# Editing a minibinder against a phage head-to-tail stopper

Our target was a head-to-tail stopper protein from an unclassified member of the Caudoviricetes, the tailed phages. Its site combined hydrophobic side chains on strands with loops carrying aromatic, aliphatic and charged residues.

The target sequence: MPDTDRLQNWLGQYFSVGNRVCRGARDGNTSSFKVGIVEGVNAEKRNVRVHWVATPAGWRDEHTYRIINSHSTCNVDTLFRLADTHLSEVVDYALTDVAMGVRP

The starting binder, 63 residues in three helices: MSKEIEEYLREKLTKYVRKYVKDEKDVEKLVDVLFEKMVQFLGGVFRSVSDSLAITIIEEILQ

Computed backbone of the complex, before any changes:
Amino acid sequence: MPDTDRLQNWLGQYFSVGNRVCRGARDGNTSSFKVGIVEGVNAEKRNVRVHWVATPAGWRDEHTYRIINSHSTCNVDTLFRLADTHLSEVVDYALTDVAMGVRP
Amino acid sequence: MSKEIEEYLREKLTKYVRKYVKDEKDVEKLVDVLFEKMVQFLGGVFRSVSDSLAITIIEEILQ
């Protein structure tokens, strides 16, 4: 098995370009939920480059999201893959649109 | 995090761990470790979203 060819987080989820992901790790006194699309993986460094698409617009409001457009590289263990989680119609559309753009 | 979400998360982690570990003492210990990791890595979710969405995310992550 070519273990070094695939990148997993601590739960054993695999990550590929086009996957939906979320991040909600605490970072000192701040943390935020955000969702995005994988645009690149680096198994050697255990890093994942993500195009972030949405974050909640209000406190504990699952129906209101702010569409964002940012990019960052994250250690894979801070990410969770989401396949079918429904967030909102606008966010689901934006995620799908971005995912279509990064797929070869 | 609400008591309901905490109980739900522990239940799902226990089912997940039992797929790989048979000794119940080891199951309990590993569940405790994974619970703390979930809080560490998903704390923003548990604070930012409703309980219903948190449950949905937990279910998808721990399928």

At the outset, the binder's second helix lay against target Trp10, Phe33 and Phe80, and its third reached target Leu11, Glu62 and the loop from Leu82 to Thr85. All the structures and binding outcomes here were computed, and none was measured. Each round edited the binder and compared the result with the working design, the best one so far.

## 1. Leu42 to Val

The Leu42 to Val edit seemed to hurt predicted binding badly. On helix 2, the leucine had rested against target Phe80, and the variant could not be placed reliably on the target. Valine is shorter and less comfortable in a helix, and either property may have mattered.

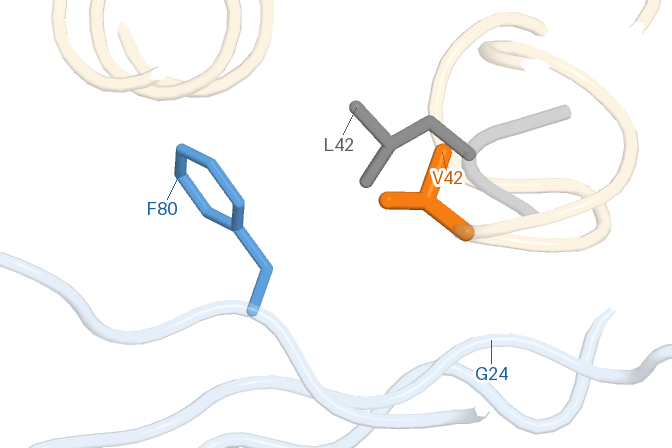
Leu42 to Val, with the old side chain in gray, the new one in orange, and target Gly24 and Phe80 in blue. Throughout, dashed lines are the polar contacts of just the one model drawn; the discussion ignores those that don't recur across predictions.

## 2. Val49 to Leu, Ser50 to Ala

With Val49 to Leu and Ser50 to Ala, predicted affinity fell far below that of the working design. In the loop after helix 2, Val49 had only grazed target Phe33 and Arg60, while Ser50 had hydrogen-bonded to target Glu62. Alanine lacks serine's hydroxyl, but with paired edits and an uncertain structure, the cause stayed open.

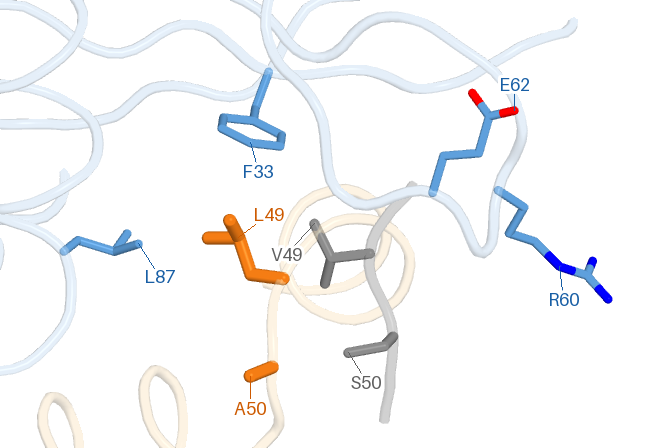
Val49 to Leu and Ser50 to Ala, with target Phe33, Arg60 and Glu62.

## 3. Val45 to Gln, Arg47 to Met

The verdict on Val45 to Gln with Arg47 to Met was that they seemed to hurt modelled binding severely. On helix 2, Val45 had touched target Phe33, and Arg47 had made a backbone hydrogen bond with target Arg60. No dependable complex emerged. A polar amide may have been a poor neighbour for the phenyl ring.

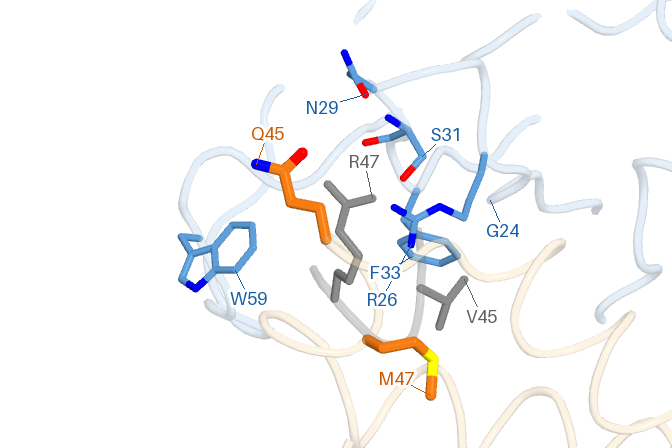
Val45 to Gln and Arg47 to Met, overlaid on the earlier pose, with target Arg26, Phe33 and Trp59.

## 4. Leu34 to Ile, Ser50 to Ala

Applied to this binder, Leu34 to Ile and Ser50 to Ala were predicted to be highly detrimental. Leu34, on helix 2, had leaned on target Trp10, and the hydroxyl facing target Glu62 was removed again. The variant's placement was unclear, and either the altered branching or the missing hydroxyl could have been responsible.

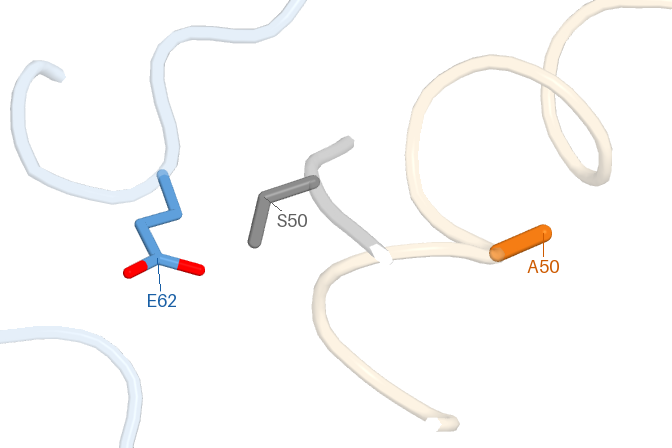
Ser50 to Ala, overlaid on the earlier pose, with target Glu62.

## 5. Gly44 to Ser, Arg47 to Tyr, Ser50 to Ala, Glu60 to Arg

Together, Gly44 to Ser, Arg47 to Tyr, Ser50 to Ala and Glu60 to Arg seemed to hurt predicted binding greatly. Gly44 had lacked a steady partner, but Arg47 and Ser50 had bonded to target Arg60 and Glu62. On helix 3, Glu60 had nestled against target Leu82 through Thr85. Arginine might have suited the negative charge of target Asp84 there, yet the combination gave no trustworthy complex.

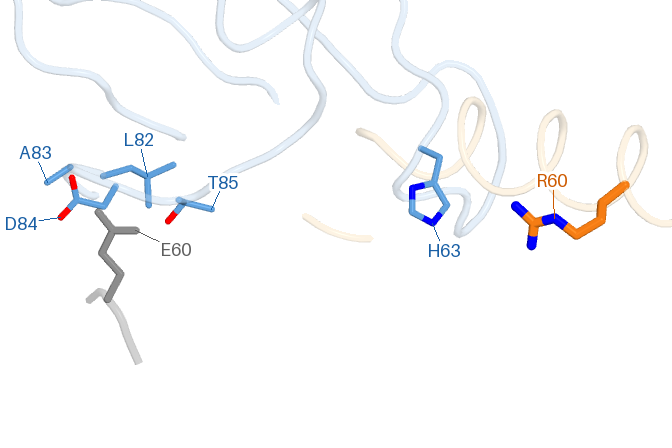
Glu60 to Arg, overlaid on the earlier pose, with target Leu82, Ala83, Asp84 and Thr85.

## 6. Ile61 to Thr

After Ile61 to Thr, computed affinity was sharply diminished. This helix 3 isoleucine had sat against target Phe80. No clear binding arrangement was found, but a smaller, polar side chain plausibly covered that ring less well.

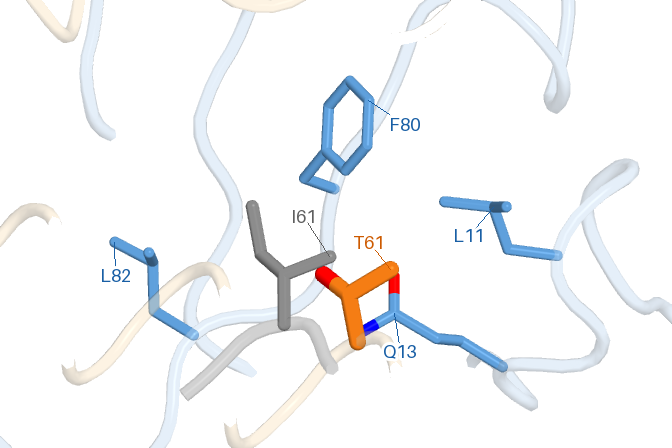
Ile61 to Thr, with target Leu11, Gln13, Phe80 and Leu82.

## 7. Gln40 to Phe, Leu42 to Val, Gly43 to Gln, Ser50 to Asn

The reading on Gln40 to Phe, Leu42 to Val, Gly43 to Gln and Ser50 to Asn was that they seemed to hurt predicted binding. Gln40 and Gly43 had made little contact, whereas Leu42 and Ser50 had engaged target Phe80 and Glu62. The structure was too uncertain to explain why the loss was milder than with Leu42 to Val alone.

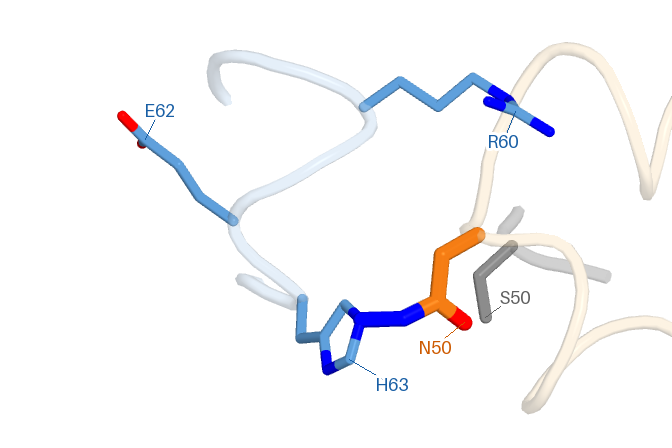
Ser50 to Asn, with target Arg60, Glu62 and His63.

## 8. Phe46 to Met, Ile61 to Val

Phe46 to Met and Ile61 to Val were predicted to be strongly detrimental to binding. Phe46 had merely brushed target Arg60, while Ile61 had met target Phe80. The complex was unresolved and neither edit was isolated, though the result fitted the idea that position 61 tolerated shortening poorly.

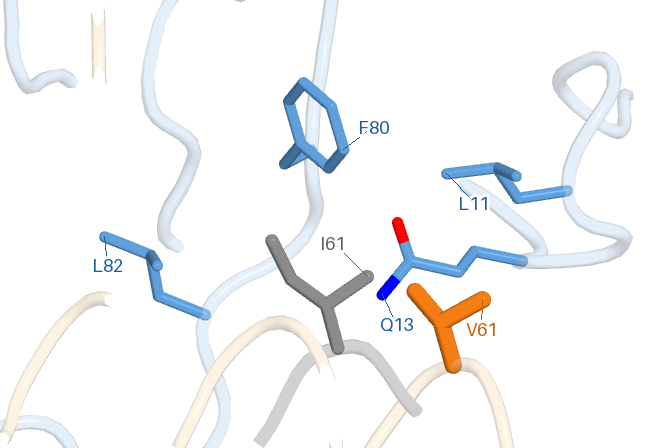
Ile61 to Val, with target Leu11, Gln13, Phe80 and Leu82.

## 9. Lys37 to Leu

The Lys37 to Leu edit seemed to do great harm to modelled binding. On helix 2, the lysine had lain against target Trp10, and leucine gave no convincing complex. Why would a greasier residue fail beside tryptophan? Perhaps the ring favored a long chain ending in a positive charge.

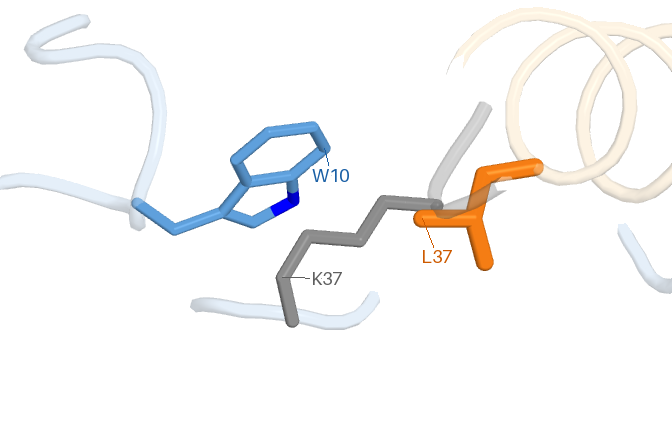
Lys37 to Leu, with target Trp10.

## 10. Met38 to Phe, Phe41 to Leu, Val49 to Ile, Leu62 to Lys

With Met38 to Phe, Phe41 to Leu, Val49 to Ile and Leu62 to Lys, expected affinity dropped steeply. Val49 had been peripheral, but Met38 and Phe41 had pressed on target Trp10, and Leu62 on target Leu11. Reshaping that hydrophobic face while adding a charge may have spoiled the fit, although the variant's position was uncertain. The starting sequence remained the working design.

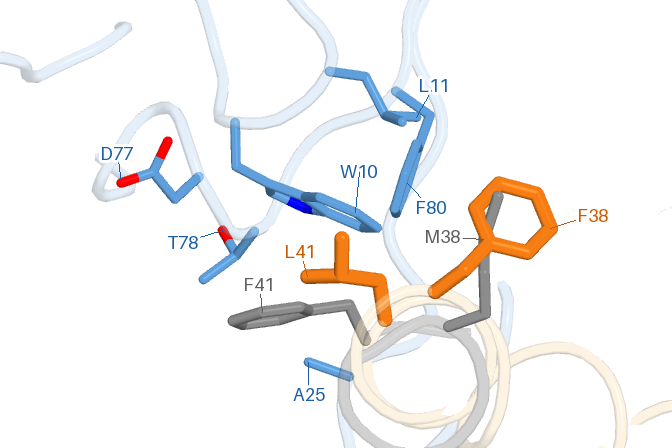
Phe41 to Leu and Met38 to Phe, overlaid on the earlier pose, with target Trp10, Thr78 and Phe80.

## 11. Phe41 to Gln, Glu60 to Asn

The verdict on Phe41 to Gln with Glu60 to Asn was that they seemed to help predicted binding. Phe41 had contacted target Trp10, Thr78 and Phe80. Glutamine still touched both rings and added hydrogen bonds to target Trp10 and the backbone of target Asp77, suggesting that this spot had polar groups to satisfy.

Asn60 kept a hydrogen bond to target Thr85 while removing a negative charge near target Asp84, which may have eased repulsion. Elsewhere, binder Arg47 and Ser50 lost their bonds to target Arg60 and Glu62. The credit could not be divided, and both edits entered the working design.

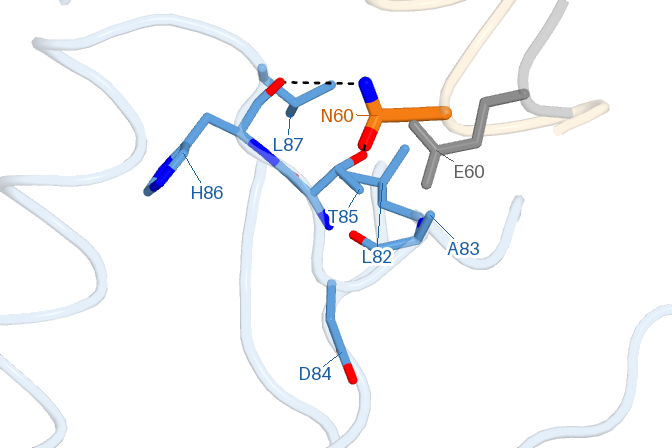
Glu60 to Asn, with the target loop from Leu82 to Leu87.

## 12. Leu42 to Phe, Arg47 to Trp, Ser52 to Gly, Ile61 to Met

Applied to this binder, Leu42 to Phe, Arg47 to Trp, Ser52 to Gly and Ile61 to Met were predicted to be very damaging. Leu42 and Ile61 had shared target Phe80, Arg47 had by now formed a salt bridge with target Asp27, and Ser52 had skimmed target Glu62. Without a reliable structure, crowding at the ring and a glycine-loosened helix 3 were only guesses.

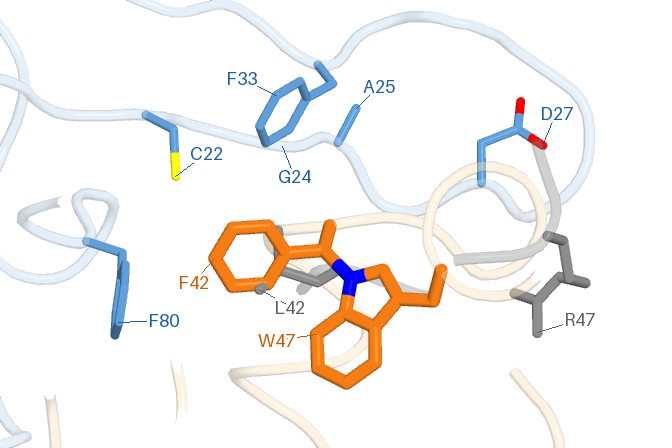
Leu42 to Phe and Arg47 to Trp, with target Asp27, Phe33 and Phe80.

## 13. Val45 to Glu, Leu53 to Met

The Val45 to Glu and Leu53 to Met edits seemed to hurt computed binding. Position 45 traded packing against target Ala25 and Phe33 for contact with target Trp59 and a hydrogen bond to the target's Phe33 backbone. On helix 3, Met53 kept leucine's contact with target Tyr65 and added target Trp59 and His63. Placing a charge on a hydrophobic patch may have cost more than those contacts returned.

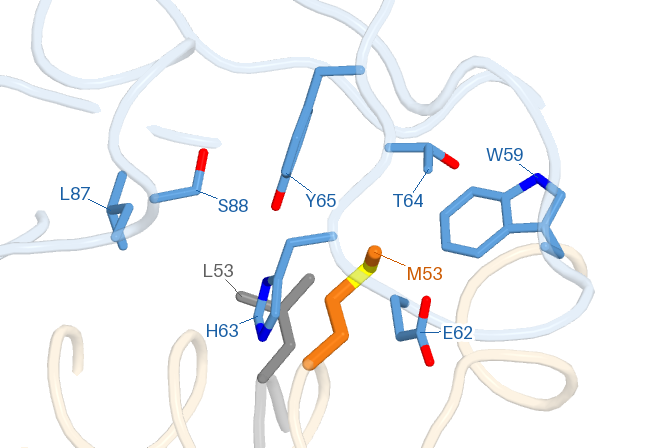
Leu53 to Met, with target Trp59, His63 and Tyr65.

## 14. Gln41 to Ala, Leu53 to Tyr

After Gln41 to Ala and Leu53 to Tyr, predicted affinity was lower than in the working design. Alanine still touched target Phe80 but lost the hydrogen bonds to target Trp10, Ala25 and Asp77. Tyr53 gained a hydrogen bond to target Tyr65 and reached target Phe33 and Glu62. The losses at position 41 may have outweighed these gains, though tyrosine could also have hurt.

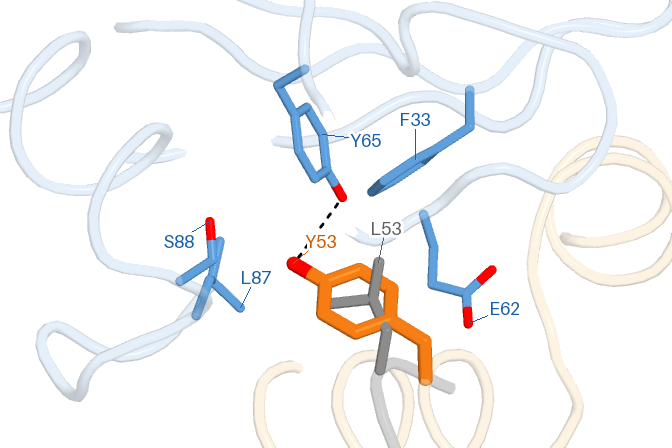
Leu53 to Tyr, with target Phe33, Glu62 and Tyr65.

## 15. Tyr16 to Trp, Gln40 to Phe, Val45 to Trp, Ser48 to Glu

The reading on Tyr16 to Trp, Gln40 to Phe, Val45 to Trp and Ser48 to Glu was that they seemed to weaken modelled binding. On helix 1, Trp16 stayed against target Leu11 but lost tyrosine's hydrogen bond to its backbone. Phe40 remained marginal, and Glu48 gave up serine's contact with target Thr30. Trp45 kept target Phe33 but exchanged target Ala25 for Ser32 and Pro56, so its bulk may have shifted helix 2.

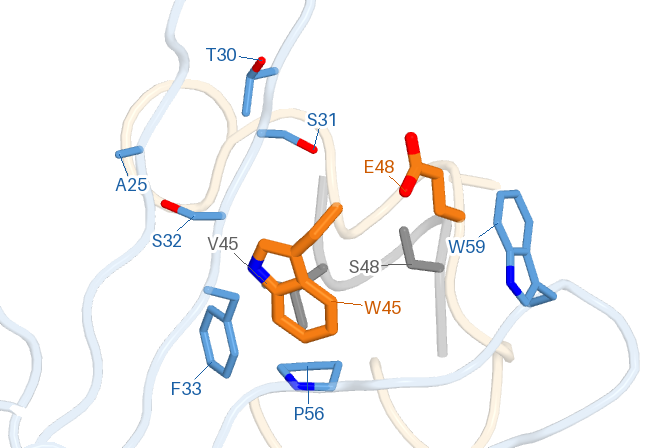
Val45 to Trp and Ser48 to Glu, with target Ala25, Thr30, Phe33 and Pro56.

## 16. Lys37 to Arg

Applied to this binder, Lys37 to Arg was predicted to be beneficial. Both side chains lay against target Trp10, and binder Gln63 picked up a contact with target Ala83. Arginine's flat, charged tip may have suited the indole ring better, which also fitted the loss with uncharged leucine. The edit was carried forward.

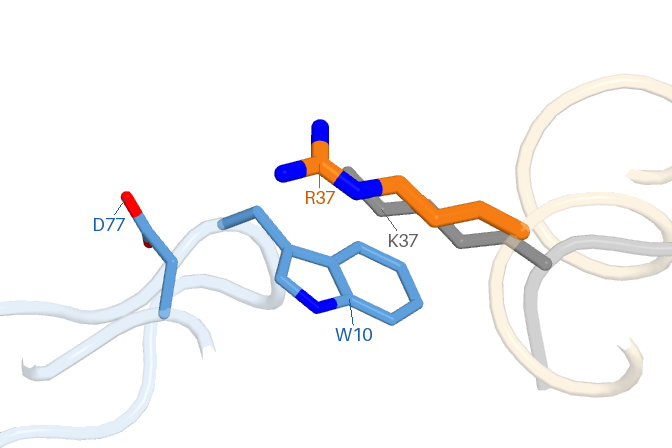
Lys37 to Arg, with target Trp10 and Asp77.

## 17. Arg47 to Ser

The Arg47 to Ser edit seemed to do essentially nothing to predicted binding. Arginine's salt bridge with target Asp27 disappeared, and serine found no lasting partner. The bridge was probably worth little, as is common when water competes for the charges. The working design kept arginine.

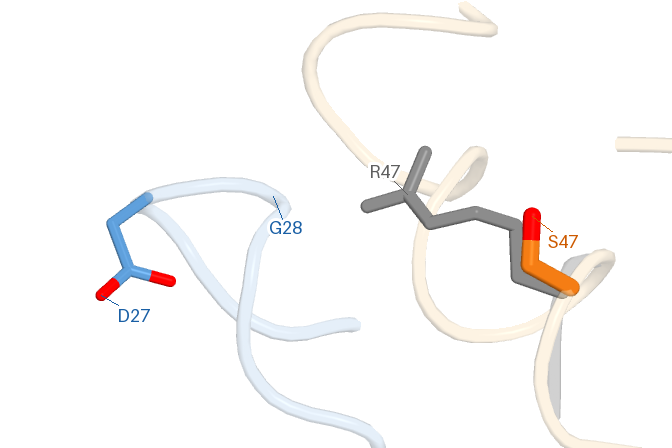
Arg47 to Ser, with target Asp27 and Gly28.

## 18. Glu28 to Lys, Leu42 to Met, Arg47 to Ser, Val49 to Met

With Glu28 to Lys, Leu42 to Met, Arg47 to Ser and Val49 to Met, predicted affinity improved over the working design. Met42 kept leucine's contacts with target Gly24 and Phe80 and added target Phe33. Where Val49 had hardly reached the target, methionine settled against target Phe33 and Trp59. Lys28 and Ser47 had no stable partners, and binder Gln41 swapped its bond with target Ala25 for one with target Thr78.

Long, flexible methionines plausibly filled the aromatic surface better, although neither was tested alone. All four edits were kept.

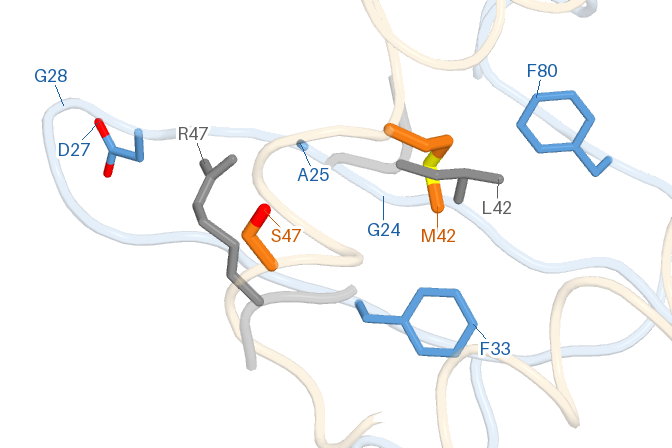
Leu42 to Met and Arg47 to Ser, with target Gly24, Asp27, Phe33 and Phe80.

## The final design

Round 18 gave the overall best design, predicted to bind far better than the start. It carried Glu28 to Lys, Lys37 to Arg, Phe41 to Gln, Leu42 to Met, Arg47 to Ser, Val49 to Met and Glu60 to Asn.

Its sequence: MSKEIEEYLREKLTKYVRKYVKDEKDVKKLVDVLFERMVQQMGGVFSSMSDSLAITIIENILQ

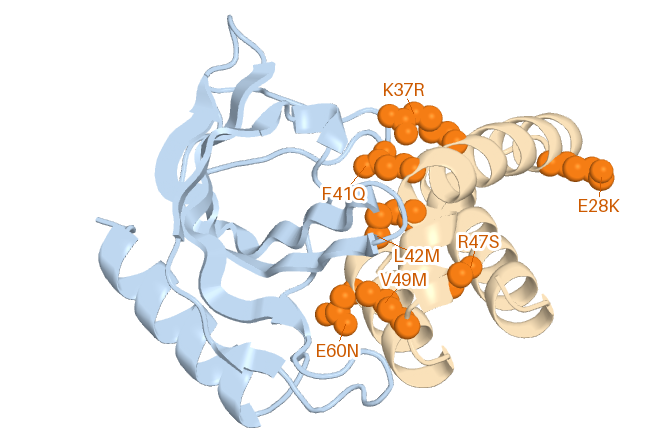
The final complex, with the target in pale blue, the binder in pale orange, and side chains that differ from the start as orange spheres.

## What this target wanted from a binder

The predictions favored aliphatic cover for the target's aromatic rings: binder Leu34 and Met38 on target Trp10, Met42 and Ile61 on target Phe80, and Val45 and Met49 on target Phe33 and Trp59. Beside target Trp10, they preferred a positive side chain at binder position 37, arginine above lysine, and a hydrogen-bonding glutamine at 41. Near target Asp84, they favored a neutral amide at binder position 60, while the salt bridge from position 47 appeared dispensable.

The clearest things to avoid came from single binder edits: leucine at 37, valine at 42 and threonine at 61. Combined edits argued more tentatively against polar or bulky residues at 45, alanine at 41 and replacing Ser50. Overall, the predictions favored flexible hydrophobic side chains long enough to reach the rings, with polar groups placed where the target offered them a partner.